# Nanobody variants against a phage protein

Target, a phage protein: MKLKMHTPDGSVIVESNLVTQFYPDFDSGGELTTIETVSPTGETFSVKVKHSFMQVTGALATAWSVDEKKAEGAAQ

Starting nanobody, numbered sequentially along the chain: QLQLVESGGGLVQAGGSMRLSCAASRNTFFNSMGWHRQAPGKQRELVAKISVTGIDYADSVKGRFTISRDNTKNTVYLQMNSLKVEDTAVYYCAARFAPGGPLYWGQGTQVTVSS

The two are predicted to dock like this:
């Protein structure tokens, strides 16, 4: 699922189904959240978004509920 | 480094109970957390999984095991009741962010059920 997120310099699209991890950004004192993703070809990326960890958690949990139903349907 | 750490394993008599815990070493949030087990000479099998959409159990543990999670502590629990000798295995914590993405594994904790 595609999520548009704010960055310090603009915006970025985060593909929820490609997220490999995310966590509060320590260097920003938690003002930013780091999101790590992997491309379909295995290349890794990291982005810092101007959203709190709780905001990112809420957005990803919602998106993953949709992504999970798609993945379960395909696996069955 | 993201690590999953299991605890609570050990020796228990058949019919007994045991509670396993698994905590992430980093403040984060997984889509799913769960438990797998591997007995000597057998393949690793799913025991229980809890995700944003629901809970799933292996048929062999339904009614005896209960999975739960504490999202504020990034911790998953497995309450194991009415334990049987065939439940003897190394129990591995597993967690996943995106559905269909990679599983992160703990190092495992031994559960031994004696008759």
């Amino acid at each position: 699922m595609k999520l548009k997120m704010h960055t310090p310099d603009g915006s970025v699209i985060v593909e929820s189904n490609l997220v490999t991890q995310f966590y509060p950004d320590f260097d920003s004192g938690g003002e930013l959240t780091t999101i790590e993703t992997v491309s379909p070809t295995g290349e890794t990326f990291s982005v810092k978004v101007k959203h709190s960890f709780m905001q990112v958690t809420g957005a990803l949990a919602t998106a993953w509920s949709v992504d999970e139903k798609k993945a379960e349907g395909a696996a069955q | 480094q993201l690590q999953l750490v299991e605890s609570g394993g050990g020796l228990v008599q058949a019919g007994g109970s045991m509670r396993l815990s698994c905590a992430a070493s980093r403040n984060t949030f997984f889509n799913s957390m769960g438990w797998h087990r591997q007995a000597p000479g057998k393949q690793r099998e799913l025991v229980a999984k809890i995700s944003v959409t629901g809970i799933d159990y292996a048929d062999s543990v339904k009614g005896r095991f209960t999975i739960s999670r504490d999202n504020t502590k990034n911790t998953v629990y497995l309450q194991m009741n009415s334990l049987k000798v065939e439940d003897t295995a190394v129990y591995y914590c597993a967690a996943r962010f995106a559905p269909g993405g990679p599983l992160y594994w703990g190092q495992g904790t031994q559960v031994t059920v004696s008759s």

Every structure and every effect on binding described here is a computer prediction rather than a measurement.

## 1. P99I

With P99I in the nanobody's CDR3, computed binding goes up relative to the starting design. Pro99 rests against the target's Trp64, Asp67 and Glu68. Isoleucine keeps Asp67 and Glu68 but leaves Trp64, while the binder's Val52 gains contact with target Ala61. This trade does not clearly explain the gain, though removing the proline ring may let the loop settle better. The edit is carried forward.

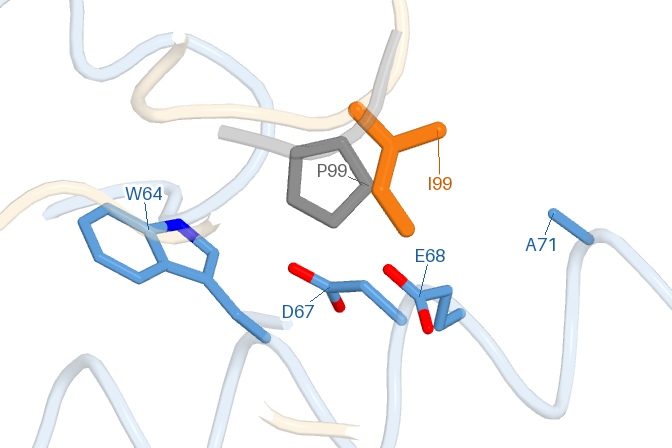
P99I beside target Trp64, Asp67, Glu68 and Ala71, with the old side chain gray, the new one orange and the target's residues blue. These views use one predicted model apiece and draw its polar contacts as dashes; a bond that most other predictions lack is treated as absent in the text.

## 2. R26L

The CDR1 mutant R26L is predicted to bind far more weakly than the best design so far. Arg26 hydrogen-bonds to target Gln21 and lies against Tyr23 on the same strand. Leucine's side chain cannot form that bond, but the mutant has no reliable bound structure from which to confirm the cause. Arg26 stays.

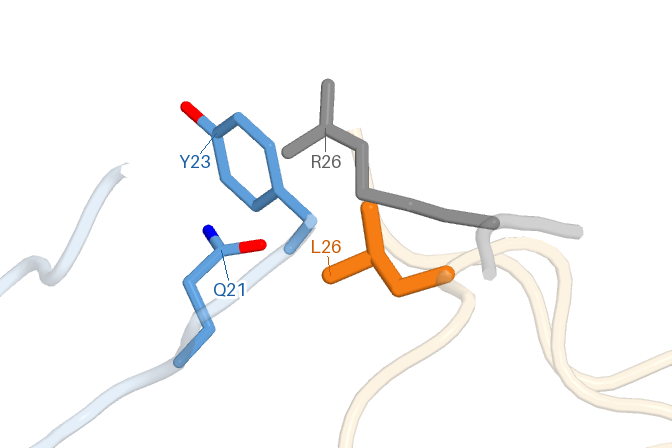
R26L laid onto the earlier design's pose, with target Gln21 and Tyr23.

## 3. A98G

A98G, in CDR3, comes out far ahead in the prediction. In the best design so far, Ala98 touches target Asn17, whereas glycine makes a backbone-to-backbone hydrogen bond with target Val19. The binder's Gly100 also gains a backbone bond with Asn17, and its Tyr104 now presses against target Thr20. Glycine has no side chain and allows a wide range of backbone angles, which probably helps the loop lie along the target's main chain. A98G is kept alongside P99I.

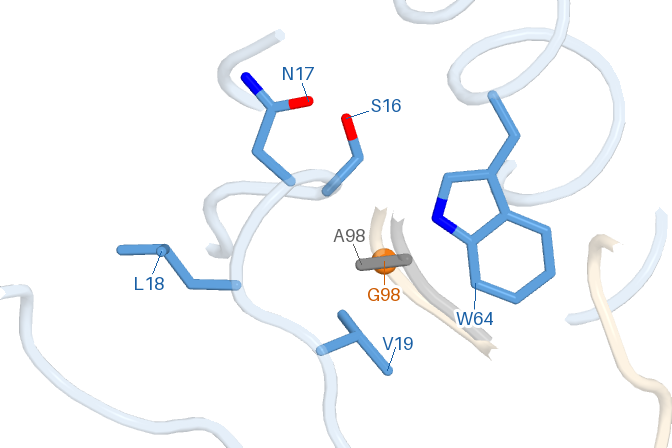
A98G with target Ser16 through Val19 and Trp64.

## 4. F97A

The CDR3 edit F97A is expected to reduce affinity. Phe97 spans target Val19, Thr20, Gln21, Phe22 and Trp64, bridging a strand and a helix. Alanine still meets Val19, Thr20 and Trp64 but no longer reaches Gln21 or Phe22. A methyl group likely leaves much of the ring's space empty, and the edit is dropped.

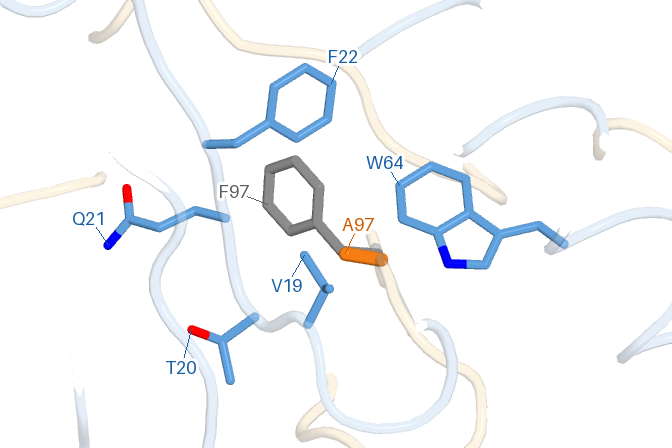
F97A among target Val19, Thr20, Gln21, Phe22 and Trp64.

## 5. G98Q

Computed binding goes down sharply with G98Q in CDR3. Gly98 pairs its backbone with that of target Val19, while the glutamine mutant cannot be placed on the target with confidence. A long side chain plausibly has no room where the main chains come so close. Glycine is retained.

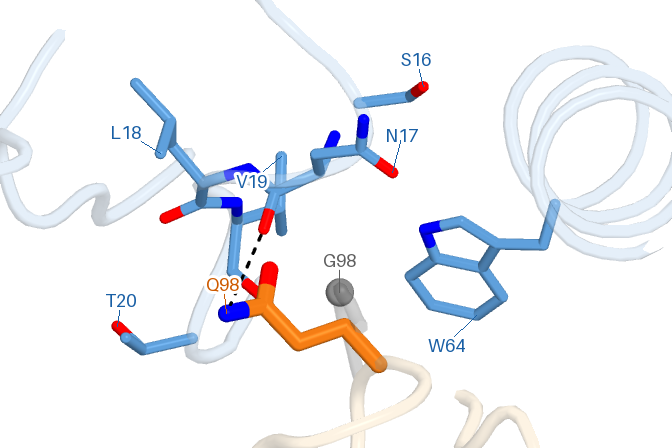
G98Q near target Ser16 through Thr20 and Trp64.

## 6. F97R

F97R, in CDR3, underperforms in silico by a wide margin. No dependable complex emerges to compare with the phenylalanine's contacts. Arginine would bring a charge between the target's Val19, Phe22 and Trp64, and burying it in such nonpolar surroundings is probably costly. The best design so far keeps Phe97.

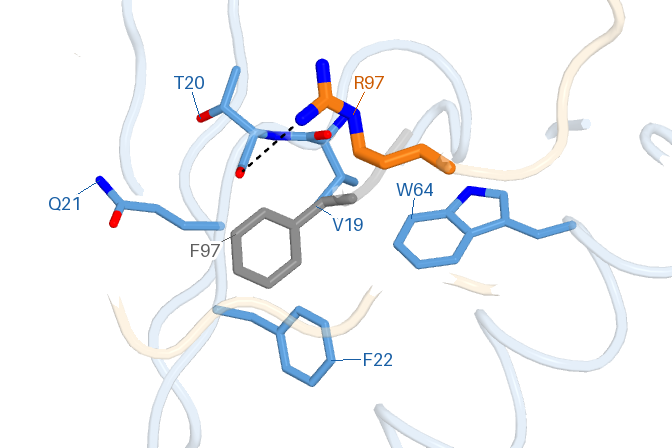
F97R with target Val19 through Phe22 and Trp64.

## 7. F97L

At the same CDR3 position, F97L is predicted to bind much more weakly than the best design so far, and is set aside. The mutant's placement is uncertain, so its contacts cannot be read. Leucine is hydrophobic too, which suggests that the flat aromatic shape matters next to target Phe22 and Trp64. The contacts do not explain why leucine costs more than the smaller alanine.

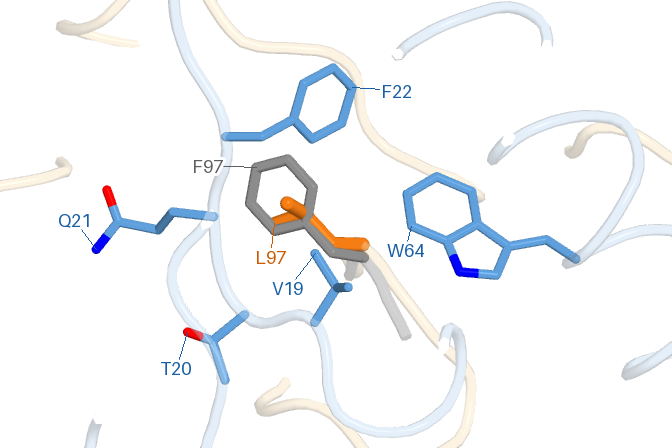
F97L amid target Val19 through Phe22 and Trp64.

## 8. G100P

The CDR3 mutant G100P comes out far behind in the prediction. Gly100 shares a backbone hydrogen bond with target Asn17, and with proline the nanobody finds no convincing binding position. Proline lacks an amide hydrogen and restricts the backbone, either of which could disrupt this pairing. The edit is not kept.

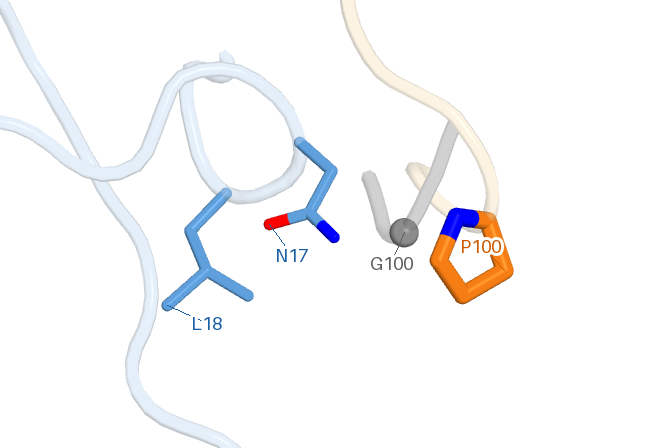
G100P next to target Asn17 and Leu18.

## 9. T28Y

In CDR1, T28Y is expected to reduce affinity greatly. Thr28 hydrogen-bonds to the backbone of target Phe22, while the tyrosine mutant yields no trustworthy interface. Tyrosine also carries a hydroxyl, but at the far end of a large ring, so it is unlikely to reproduce a bond made at such short range. Thr28 remains.

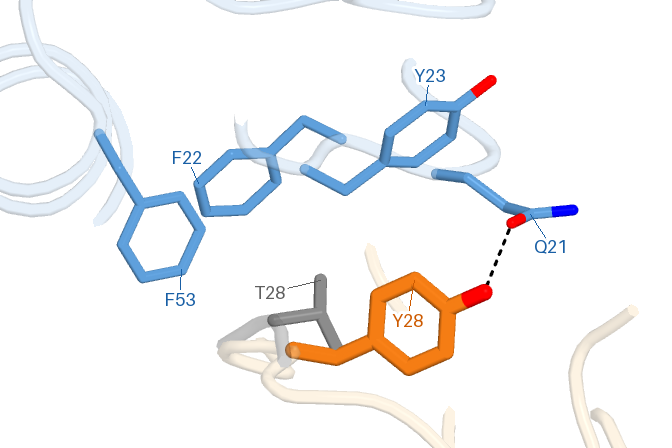
T28Y with target Gln21, Phe22, Tyr23 and Phe53.

## 10. G98Y

With G98Y in CDR3, computed binding goes down steeply. Where glycine bonds to the backbone of target Val19, tyrosine leaves the whole bound arrangement in doubt. As with glutamine, the likely trouble is a side chain obstructing the loop's close approach. The mutant is discarded.

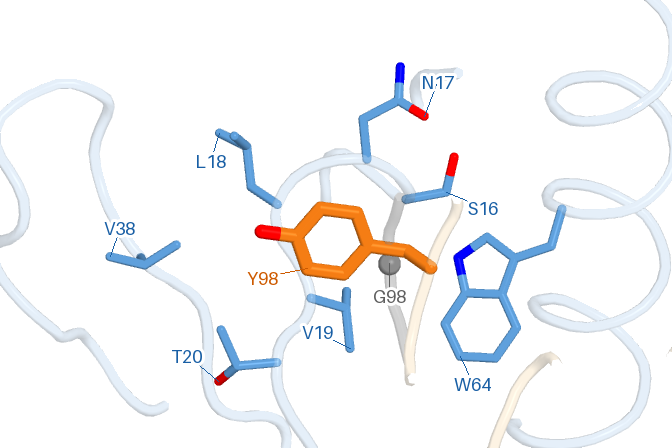
G98Y with target Ser16 through Thr20, Val38 and Trp64.

## 11. G100L

G100L, in CDR3, outperforms the best design so far in silico. Leucine preserves glycine's backbone hydrogen bond with target Asn17 and adds packing against Asn17 and its neighbour Leu18. The gain probably comes from covering nonpolar surface while, unlike proline, leaving the backbone free to pair. G100L is carried forward with A98G and P99I.

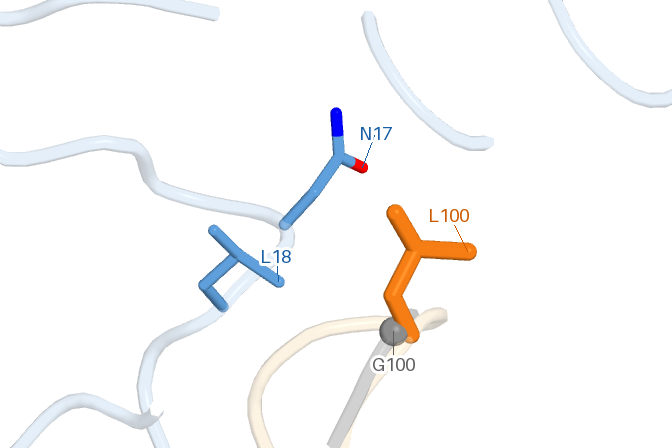
G100L beside target Asn17 and Leu18.

## 12. R26L

Applied to the updated design, the CDR1 edit R26L leaves computed binding about the same. Leucine gives up arginine's hydrogen bond to target Gln21 but still leans on target Tyr23. The same edit is very costly in mutant 2, which lacks A98G and G100L, so a better-anchored CDR3 may make the Gln21 bond dispensable. With no clear gain, Arg26 stays.

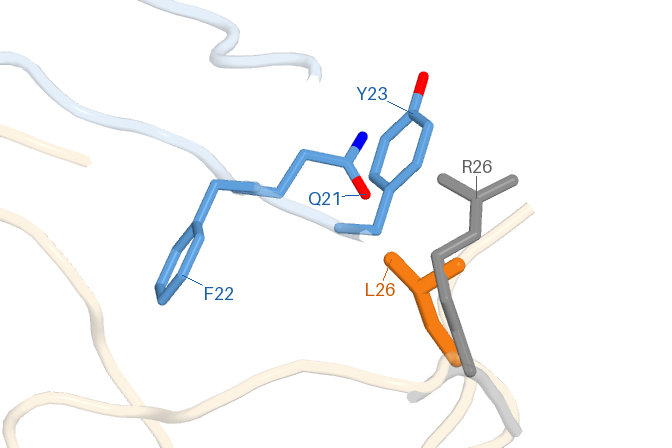
R26L alongside target Gln21, Phe22 and Tyr23.

## 13. V52F

The CDR2 mutant V52F is predicted to bind more weakly. Phenylalanine meets the same stretch of target helix as valine, at Ala61, Trp64 and Ser65, but the binder's adjacent Thr53 loses its contact with Ser65. The larger ring seems to displace its neighbour without finding a new partner. Val52 is retained.

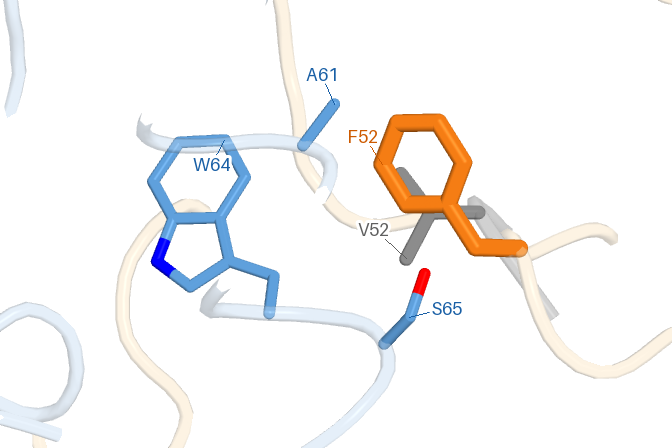
V52F against target Ala61, Trp64 and Ser65.

## 14. G98S

G98S, in CDR3, falls far behind in the prediction. Serine touches target Asn17 and hydrogen-bonds to the backbone of Asn17 and Val19, replacing glycine's main-chain pairing with Val19. Meanwhile, the binder's Ile99 and Leu100 lose their backbone bonds to Asn17, and Ile99 its packing there. Even a small side chain appears to push the loop out of register, at a cost that its own bonds do not repay. Gly98 stays.

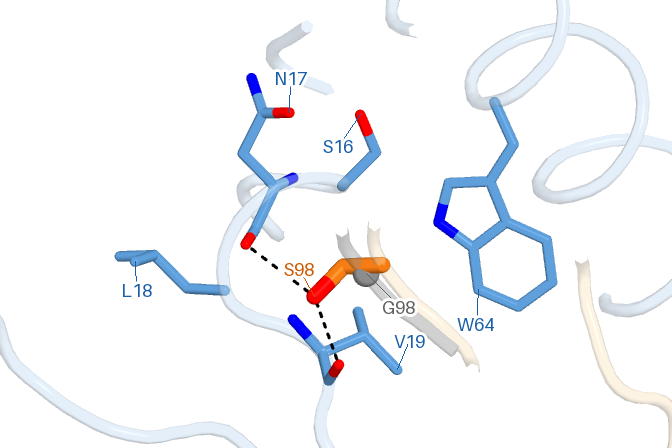
G98S near target Ser16 through Val19 and Trp64.

## 15. F30H

The CDR1 edit F30H underperforms heavily in silico and is dropped. Phe30 only grazes target Trp64, and the histidine mutant has no well-defined place on the target. So slight a contact does not explain the loss. One possibility is that phenylalanine supports the binder's own loop structure in a way that the more polar histidine cannot.

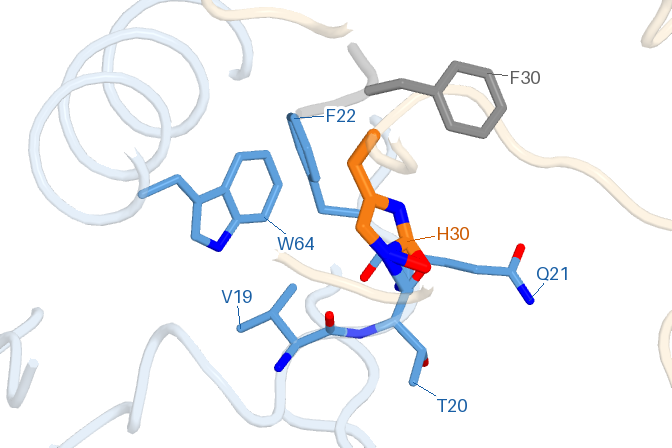
F30H with target Val19 through Phe22 and Trp64.

## 16. N31D

N31D, also in CDR1, is expected to cause a large drop in affinity. Asn31 sits against target Trp64 and hydrogen-bonds to target Glu68, whereas the mutant gives no credible complex. Aspartate is nearly the same size, but it replaces a hydrogen-bond donor with a negative charge that probably repels Glu68. Asn31 is kept.

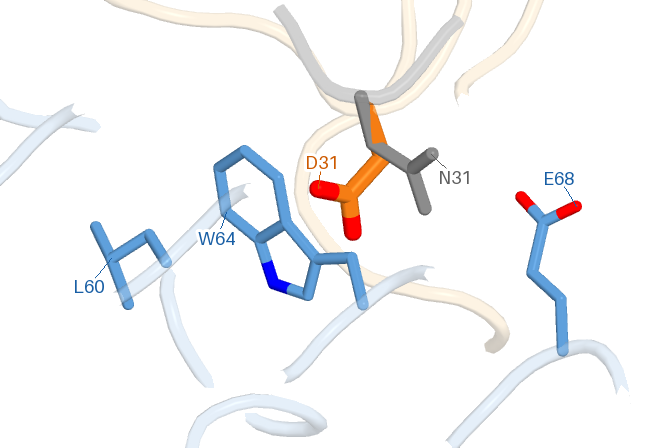
N31D laid onto the earlier design's pose, with target Leu60, Trp64 and Glu68.

## 17. I99P

Computed binding goes down when I99P restores the starting proline in CDR3. In the best design so far, Ile99 makes a backbone hydrogen bond with target Asn17 and contacts the target's Asn17, Asp67 and Glu68. Proline still touches Asn17 and Asp67 but loses Glu68 and the bond, the latter plausibly for lack of an amide hydrogen. Isoleucine is preferred here as in mutant 1, and it stays.

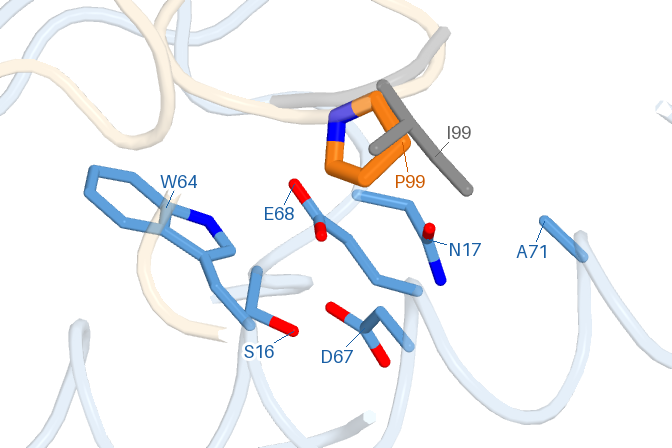
I99P with target Ser16, Asn17, Trp64, Asp67, Glu68 and Ala71.

## The overall best design

Mutant 11 ranks highest. It carries A98G, P99I and G100L, all in CDR3, and is predicted, with a confidently modelled interface, to bind far more tightly than the starting nanobody.

Its sequence: QLQLVESGGGLVQAGGSMRLSCAASRNTFFNSMGWHRQAPGKQRELVAKISVTGIDYADSVKGRFTISRDNTKNTVYLQMNSLKVEDTAVYYCAARFGILGPLYWGQGTQVTVSS

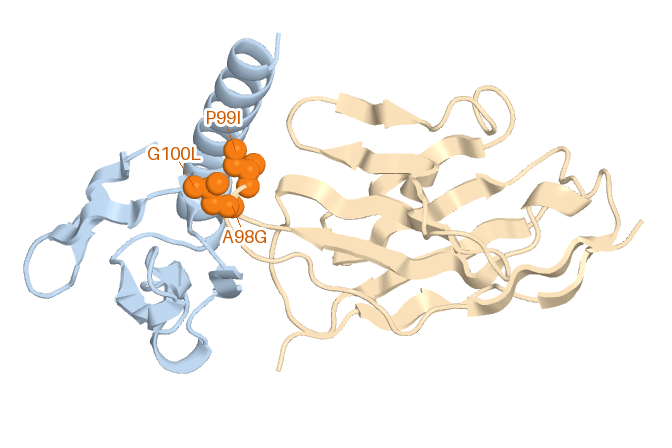
The whole final complex, with the target pale blue, the binder pale orange and the side chains changed by A98G, P99I and G100L as orange spheres.

## What this target wants from a binder

The predictions favor a CDR3 whose backbone pairs with the target's at Asn17 and Val19. Glycine suits binder position 98, where alanine, serine, glutamine and tyrosine all fare much worse. Aliphatic side chains suit the positions after it, with Ile99 reaching target Asp67 and Glu68 and Leu100 covering target Leu18. At position 97, the preference is for phenylalanine's ring, set between the target's strand and Trp64, over alanine, leucine or arginine.

In CDR1, the predictions favor compact hydrogen-bonding residues: Thr28 for the backbone of target Phe22, and neutral Asn31 for target Glu68. Phe30 is worth keeping despite its slight contact, while the need for Arg26 depends on the rest of the design. The binder's Phe29 lies against target Phe22, Thr57 and Trp64, though no mutant tests it. In CDR2, the modest Val52 fits the target helix better than phenylalanine.

The changes to avoid, by these predictions, are a side chain at binder position 98, proline at 99 or 100, loss of the phenyl ring at 30 or 97, a bulky ring at 28 or 52, and a negative charge at 31, facing the target's Glu68.